# Side-chain edits in a minibinder designed against a molybdopterin oxidoreductase

The target was a molybdopterin oxidoreductase from a Clostridiales bacterium, possibly a single domain of that protein.

Target sequence: MKLICIKCPRGCEITVEGESITGNACPRGLEYAKEEMICPMRTVTYLAKSSYGIVPVKTDRDVPKADISKVVDEISKLQLGKVQIGDVVIKNILGLDANVVVTGEPYQE

Starting binder sequence: SNFAEEYSPEEFIEVGVSPQDLLEFVRSGEGAVEYLEELIKKLKEHGAEKAAKAAEKVKELVEKGEVHSKEVKHAVYRLLLEVQRWRESR

Modelled complex:
């Protein structure tokens, strides 16, 4: 199995063969590979639609990598009204024990 | 700020970053051009040509020192939107 480490700008290609992990240039790459083997988890950031422009949002907890596309699909359906930073716009998204929260002011292109 | 340590170019592409964090980073001027060069390289490797062009525009503005303008804010949002669109189209 091959991974691209996302923990530093270097982007090391890591090879996982059974329990063997090679190709990492730093300890962060090793820890990354171990976490990916068990259950890779990610914070999701998205620019959501609103009446006042695009609204940056994120999950307030990591979600399984396998669920990112479903999470994004749910966020993409939003049509927000007026919001403030910190507002929870989706609670417990897809039952993943993560909320989607507003992280910035609406931006009109 | 530790933006470059927290958001590798691959992580930027895979999960995104907030517009505020990216704006603060480019306005700091420390390592922003180098980071954007690596991001552009990775975007091209992924075939994300529209996103790569948007990143080139952000780099251009940073190189000119135009980091507090309405133009750089627009370019940052364009970059993030193009990466988002690319992720959704693959």
């Amino acid at each position: 199995m091959k991974l691209i480490c996302i923990k530093c700008p270097r982007g090391c290609e890591i090879t996982v063969e059974g329990e063997s992990i090679t190709g990492n240039a730093c300890p962060r790459g090793l820890e990354y590979a171990k976490e990916e083997m068990i259950c890779p988890m990610r914070t999701v950031t998205y620019l959501a639609k609103s009446s006042y422009g695009i609204v940056p949002v994120k999950t307030d907890r990591d979600v399984p990598k396998a669920d990112i596309s479903k999470v994004v699909d749910e966020i993409s359906k939003l049509q927000l009204g007026k919001v403030q930073i910190g507002d929870v716009v989706i609670k417990n998204i897809l039952g993943l024990d993560a909320n989607v929260v507003v992280t910035g002011e609406p931006y009109q292109e | 700020s530790n933006f470059a340590e927290e958001y590798s170019p691959e992580e930027f592409i895979e999960v995104g970053v907030s517009p505020q964090d990216l704006l603060e980073f480019v306005r700091s001027g420390e390592g922003a051009v180098e980071y954007l060069e690596e991001l552009i390289k990775k975007l091209k490797e992924h075939g994300a040509e529209k996103a790569a062009k948007a990143a080139e525009k952000v780099k251009e503005l940073v190189e000119k020192g135009e980091v507090h303008s309405k133009e750089v804010k627009h370019a940052v949002y364009r970059l993030l939107l193009e990466v988002q669109r690319w992720r959704e189209s693959r």

All structures and binding effects described here were computed, and would need to be confirmed by experiment.

## Leu81 to Val

Changing Leu81 to Val, in the binder's fifth helix, was predicted to be harmless. Leucine had rested against Leu47 and Ile54, hydrophobic residues on the target's strands, whereas the shorter valine only grazed them. Close packing from this position therefore seemed dispensable, but the edit brought no gain, and the starting design remained the parent sequence.

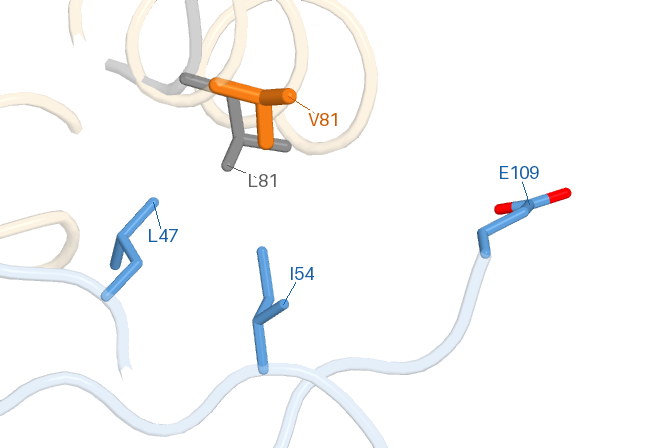
Leu81 to Val beside target Leu47, Ile54 and Glu109, with the old side chain in gray, the new one in orange and the target's residues in blue. In every panel, a dashed line is a polar contact in that particular model; the text follows the consensus of the predictions, so the two can differ.

## Ser18 to Ala and Glu88 to Pro

The mutant combining Ser18 to Ala with Glu88 to Pro ranked about level with the parent sequence and was set aside. Loop position 18 only brushed target Thr45 with either side chain. Near the end of the fifth helix, proline gave up the hydrogen bond and packing that Glu88 had made with target Tyr46, while binder Tyr77 gained contact with target Leu47. The Glu88 contacts appeared to be expendable, at least in this combination.

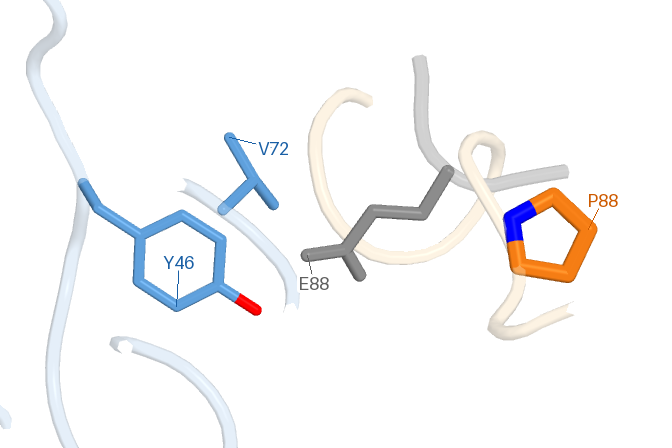
Glu88 to Pro, with target Tyr46 and Val72.

## Glu10 to Leu, Glu11 to Phe and Glu88 to Val

Together, Glu10 to Leu, Glu11 to Phe and Glu88 to Val were predicted to be very harmful. The mutant could not be placed reliably on the target. Neither glutamate in the first helix had held a lasting contact, and Glu88 had already proved replaceable, so lost contacts offered little explanation. Hydrophobic bulk on the first helix may have been unwelcome near target Arg42, although no edit was isolated.

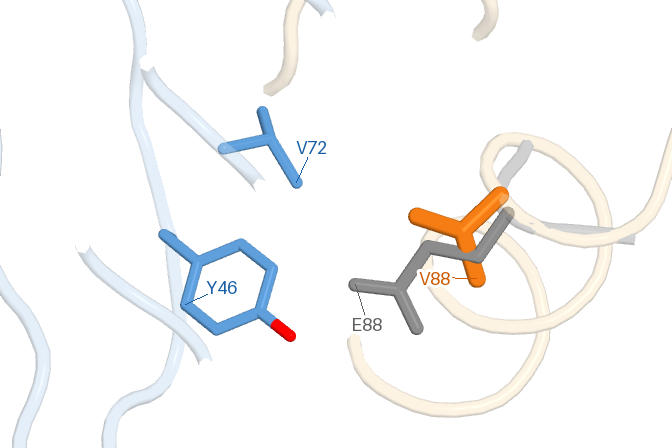
Glu88 to Val laid onto the earlier design's pose, with target Tyr46 and Val72.

## Lys73 to Arg, Tyr77 to Phe and Gln84 to Glu

A mutant carrying Lys73 to Arg, Tyr77 to Phe and Gln84 to Glu, all in the fifth helix, ranked far worse. Its binding mode was left undefined. In the parent sequence, Lys73 lay against target Tyr107, Tyr77 against target Ile54 and Tyr107, and Gln84 against target Tyr46 and Leu47. Gln84 also hydrogen-bonded to the Leu47 backbone. Glutamate lacks the amide donor of glutamine, which was one plausible cause among these seemingly conservative edits.

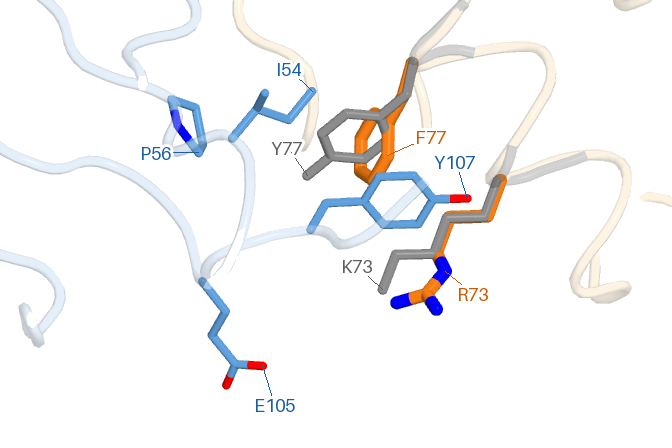
Tyr77 to Phe and Lys73 to Arg laid onto the earlier design's pose, with target Ile54, Pro56 and Tyr107.

## Glu30 to Ala and Lys73 to Glu

The predicted effect of Glu30 to Ala with Lys73 to Glu was neutral, and the parent sequence stood. Loop position 30 made no stable contact before or after. Glu73 lost the packing of lysine on target Tyr107, suggesting that neither this contact nor the positive charge mattered much.

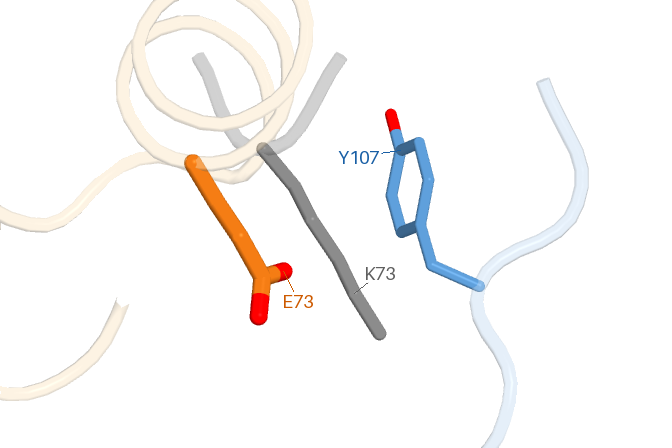
Lys73 to Glu, with target Tyr107.

## Tyr77 to Lys and Gln84 to Phe

Pairing Tyr77 to Lys with Gln84 to Phe had a strongly negative predicted effect. No dependable complex emerged. Lysine replaced an aromatic ring that had covered target Ile54 and Tyr107, and phenylalanine could not reproduce the hydrogen bond to the target's Leu47 backbone. Either loss could have been responsible.

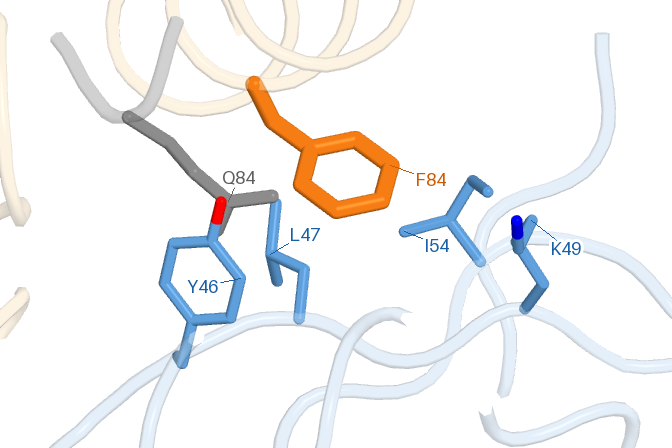
Gln84 to Phe, with target Tyr46, Leu47, Lys49 and Ile54.

## Glu6 to Tyr, Glu11 to Asp and Val15 to Ala

The combination of Glu6 to Tyr, Glu11 to Asp and Val15 to Ala was predicted to be helpful. Loop position 6 made no persistent contact in either form, but Asp11 formed a salt bridge with target Arg42 that the longer glutamate had not made. Ala15 gave up valine's packing on Arg42, kept the backbone-to-backbone hydrogen bond with target Thr45, and added another from its backbone to that residue. Binder Tyr77 also reached target Leu47.

A smaller side chain at position 15 may have let the first helix settle closer to the target strand, although the credit could not be divided. All three edits entered the new parent sequence.

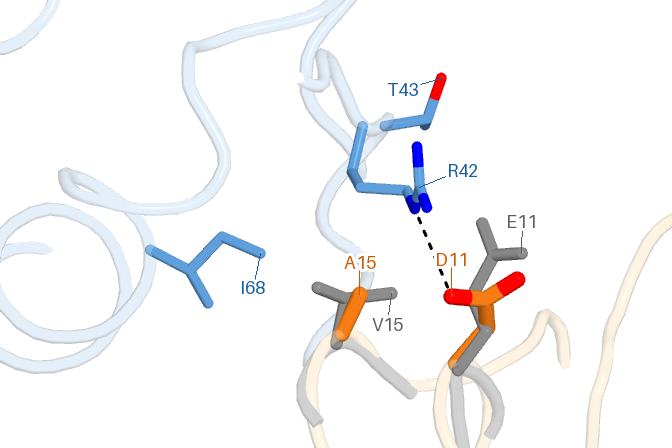
Val15 to Ala and Glu11 to Asp, with the old binder laid onto the new pose beside target Arg42, Thr43 and Ile68.

## Gln84 to Leu

On its own, Gln84 to Leu ranked far worse than the new parent sequence. Leucine still packed on target Tyr46 and Leu47, but lost the hydrogen bonds to Tyr46 and the Leu47 backbone. The disturbance spread, as binder Pro19 and Tyr77 came away from target Leu47 and binder Lys73 from target Tyr107. This single edit suggested that the glutamine amide held the helix in register, which hydrophobic contact alone could not do.

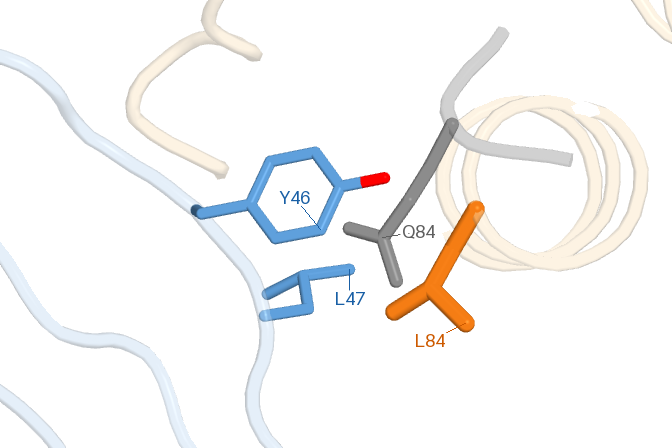
Gln84 to Leu, with target Tyr46 and Leu47.

## Gln84 to Phe and Glu88 to Asn

Gln84 to Phe with Glu88 to Asn was predicted to be severely harmful. The model gave no trustworthy placement for the binder. Both original residues had packed on and hydrogen-bonded to target Tyr46, but only Gln84 had bonded to the target's Leu47 backbone. Given the result with leucine, removal of the glutamine was the likelier cause.

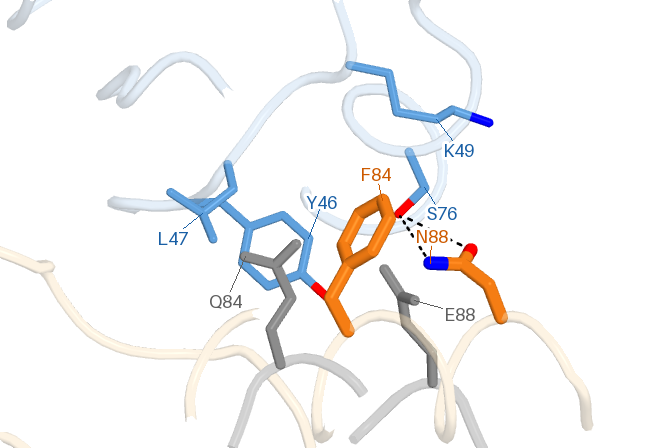
Gln84 to Phe and Glu88 to Asn, with target Tyr46, Leu47, Lys49 and Ser76.

## Ala15 to Ser, Val17 to Thr and Glu88 to Asp

With Ala15 to Ser, Val17 to Thr and Glu88 to Asp, the ranking hardly moved, and the edits were not retained. Ser15 and loop residue Thr17 preserved the hydrogen bonds to target Thr45, while Asp88 engaged target Tyr46 as glutamate had. Because the bonds to Thr45 came from the binder's backbone, side chains of similar size could presumably be exchanged without disturbing them.

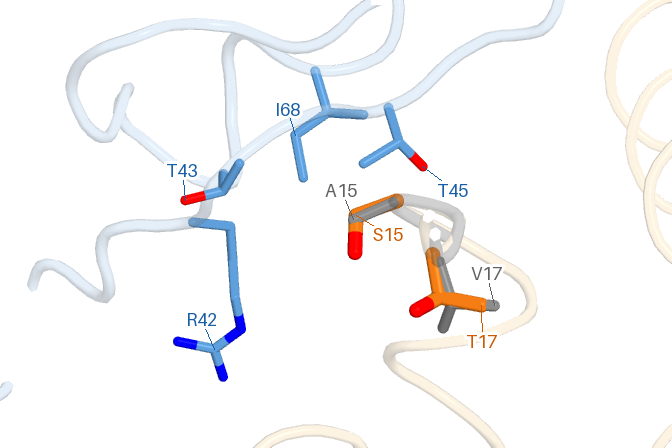
Ala15 to Ser and Val17 to Thr, with target Arg42, Thr43, Thr45 and Ile68.

## Asp11 to Ala and Ala15 to Ile

The mutant bearing Asp11 to Ala and Ala15 to Ile ranked much worse. It had no convincing position on the target. Alanine removed the carboxylate that paired with target Arg42, and isoleucine added branched bulk where the binder's backbone met target Thr45. The starting design had docked with Val15 and without that salt bridge, so crowding by the larger isoleucine was a reasonable, though unproven, explanation.

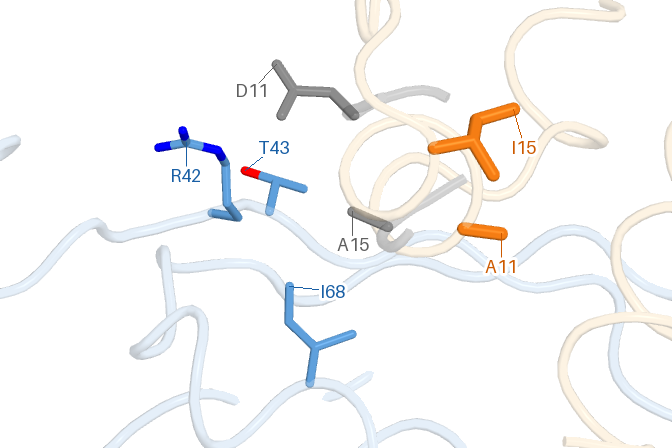
Ala15 to Ile and Asp11 to Ala laid onto the earlier design's pose, with target Arg42, Thr43 and Ile68.

## Ala15 to Lys

For Ala15 to Lys alone, the predicted effect was large and negative. Lysine pressed against target Arg42, bringing like charges together, and the backbone hydrogen bonds from position 15 to target Thr45 disappeared. Also lost were the salt bridge from binder Asp11, the packing of binder Tyr77 on target Leu47 and the bond from binder Gln84 to target Tyr46. Both length and charge probably made lysine unsuitable here.

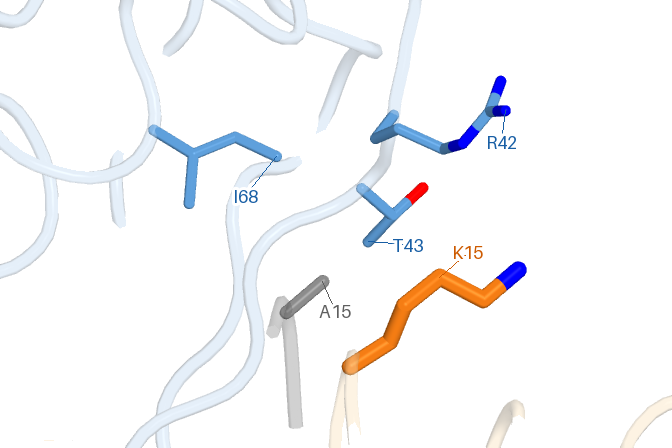
Ala15 to Lys, with target Arg42, Thr43 and Ile68.

## Glu5 to Ala and Lys50 to Glu

Glu5 to Ala, in the N-terminal loop, and Lys50 to Glu, in the fourth helix, together ranked better and were carried forward. Neither position touched the target consistently before or after, so the contacts did not explain the gain. The hydrogen bond from binder Gln84 to target Tyr46 was actually lost, implying that the bond to the Leu47 backbone was the more important one.

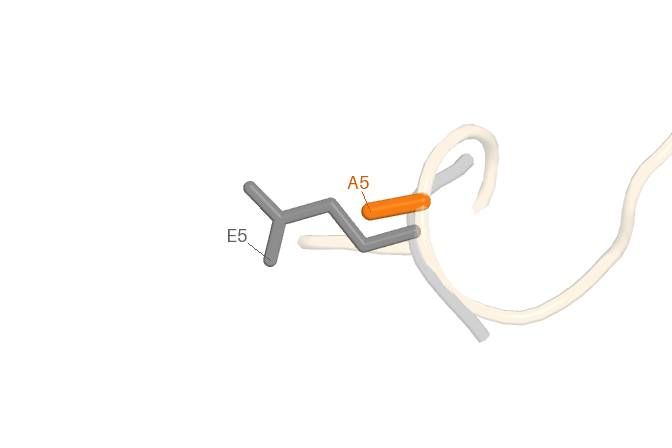
Glu5 to Ala, with no target residue close enough to be drawn.

## Asp11 to Ser, Glu14 to Leu and Ser18 to Glu

Applied to this updated parent sequence, Asp11 to Ser, Glu14 to Leu and Ser18 to Glu were predicted to be harmful. The first helix lost its salt bridges to target Arg42 and Lys65: Ser11 scarcely reached the arginine, and Leu14 only skimmed target Lys65 and Ile68. Binder Pro19 also left target Leu47. Glu18 gained a salt bridge with target Lys58, and binder Gln84 recovered its bond to target Tyr46, but these apparently did not compensate.

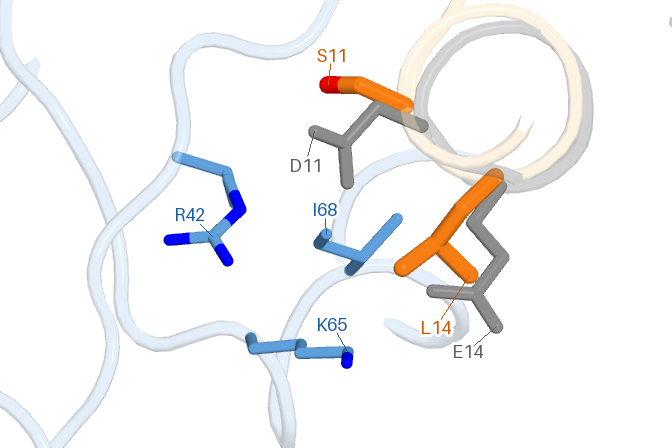
Glu14 to Leu and Asp11 to Ser, with target Arg42, Lys65 and Ile68.

## Ser18 to Leu

The single edit Ser18 to Leu had a positive predicted effect. Serine had made only glancing contact with target Thr45, whereas leucine packed against target Thr45, Lys58 and Thr103. Threonine methyl groups and the aliphatic stem of lysine offer nonpolar surface, and leucine probably covered an area that serine and alanine were too short to reach. This mutant became the parent sequence.

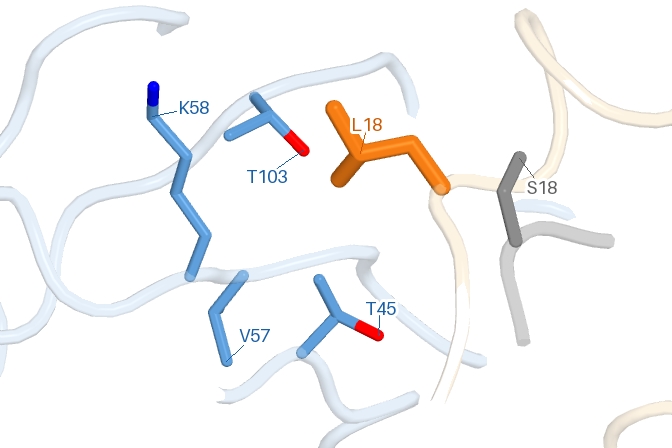
Ser18 to Leu, with target Thr45, Val57, Lys58 and Thr103.

## Lys42 to Ala

Lys42 to Ala, in the binder's third helix, was predicted to be harmless and was not adopted. Neither side chain engaged the target, consistent with a position outside the interface.

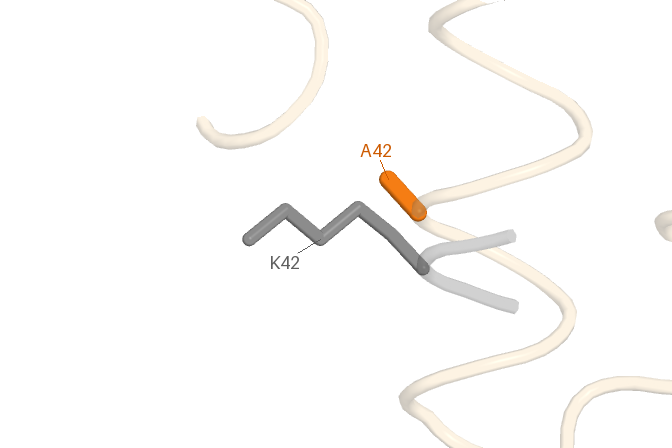
Binder Lys42 to Ala, with no target residue near enough to be shown.

## Gln20 to Asn, His68 to Tyr and Lys73 to Glu

Combining Gln20 to Asn, His68 to Tyr and Lys73 to Glu left the ranking essentially unchanged, so the parent sequence was kept. Binder position 20, in the second helix, and position 68, in a loop, remained without stable contacts. This time Glu73 packed on target Tyr107, presumably through the aliphatic portion that it shares with lysine.

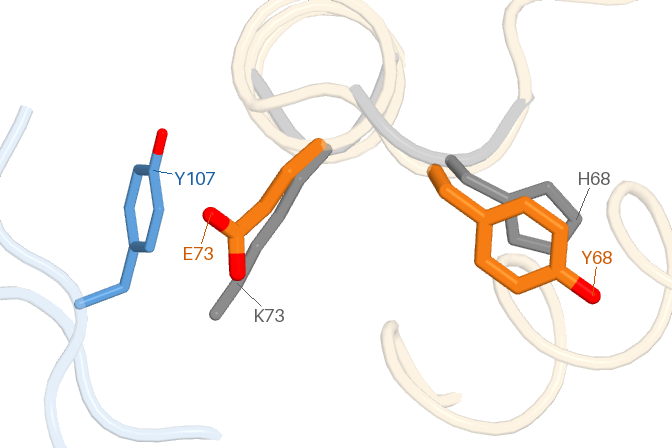
Lys73 to Glu and His68 to Tyr, with target Tyr107.

## Asp21 to Glu and Lys73 to Glu

Asp21 to Glu with Lys73 to Glu was predicted to be neutral and was not carried forward. Lengthening the acidic side chain in the second helix created no contact, and Glu73 again lay against target Tyr107. The sign of the charge at position 73 seemed unimportant.

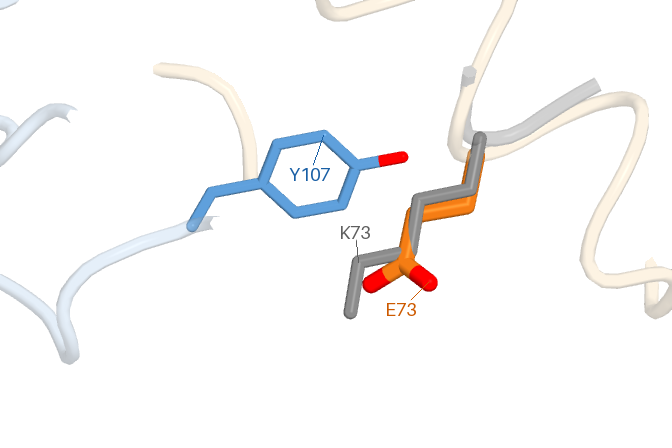
Lys73 to Glu beside target Tyr107.

## Asn2 to Ser, Gln20 to Glu and Glu24 to His

The mutant with Asn2 to Ser, Gln20 to Glu and Glu24 to His ranked alongside the parent sequence and did not replace it. Near the binder's N-terminus, Asn2 had packed on target Pro9 and Arg10 and hydrogen-bonded to their backbone, all of which serine lost. Positions 20 and 24, in the second helix, stayed out of steady contact. The terminal interactions therefore appeared to contribute little.

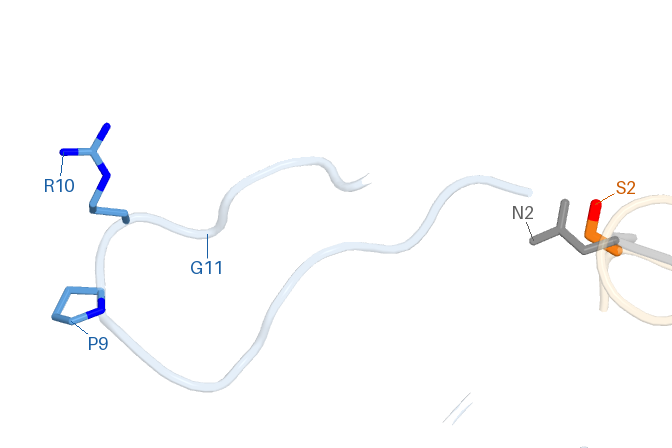
Asn2 to Ser, with target Pro9, Arg10 and Gly11.

## The final design and the preferences of the target

The best design carried Glu5 to Ala, Glu6 to Tyr, Glu11 to Asp, Val15 to Ala, Ser18 to Leu and Lys50 to Glu. It ranked far better than the starting design, and its interface was predicted with confidence.

Final binder sequence: SNFAAYYSPEDFIEAGVLPQDLLEFVRSGEGAVEYLEELIKKLKEHGAEEAAKAAEKVKELVEKGEVHSKEVKHAVYRLLLEVQRWRESR

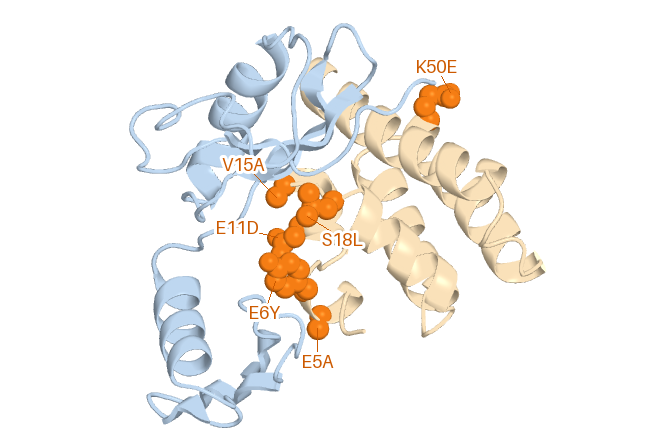
The whole final complex, with the target in pale blue, the binder in pale orange and the side chains that differ from the start as orange spheres.

In this model, binder Ala5 packed on target Gly11, and binder Tyr6 on target Ile6 and Cys8. Neither contact had been evident when those edits were introduced, so their contribution remained uncertain.

Along the first helix and the following loop, the predictions favored acidic residues at binder positions 11 and 14, facing target Arg42 and Lys65. They also favored a small residue, alanine or serine, at position 15, where the backbone bonded to target Thr45, and leucine at position 18 against target Thr45, Lys58 and Thr103. On the fifth helix, the clearest preference was for Gln84, with its hydrogen bond to the target's Leu47 backbone. Tyr77, spanning target Leu47, Ile54 and Tyr107, appeared worth keeping, although it was never edited alone. Binder positions 2, 73, 81 and 88 were more permissive.

The predictions argued against replacing Gln84, placing a bulky or positive side chain at position 15, and giving up the acidic residues that faced the target's Arg42 and Lys65.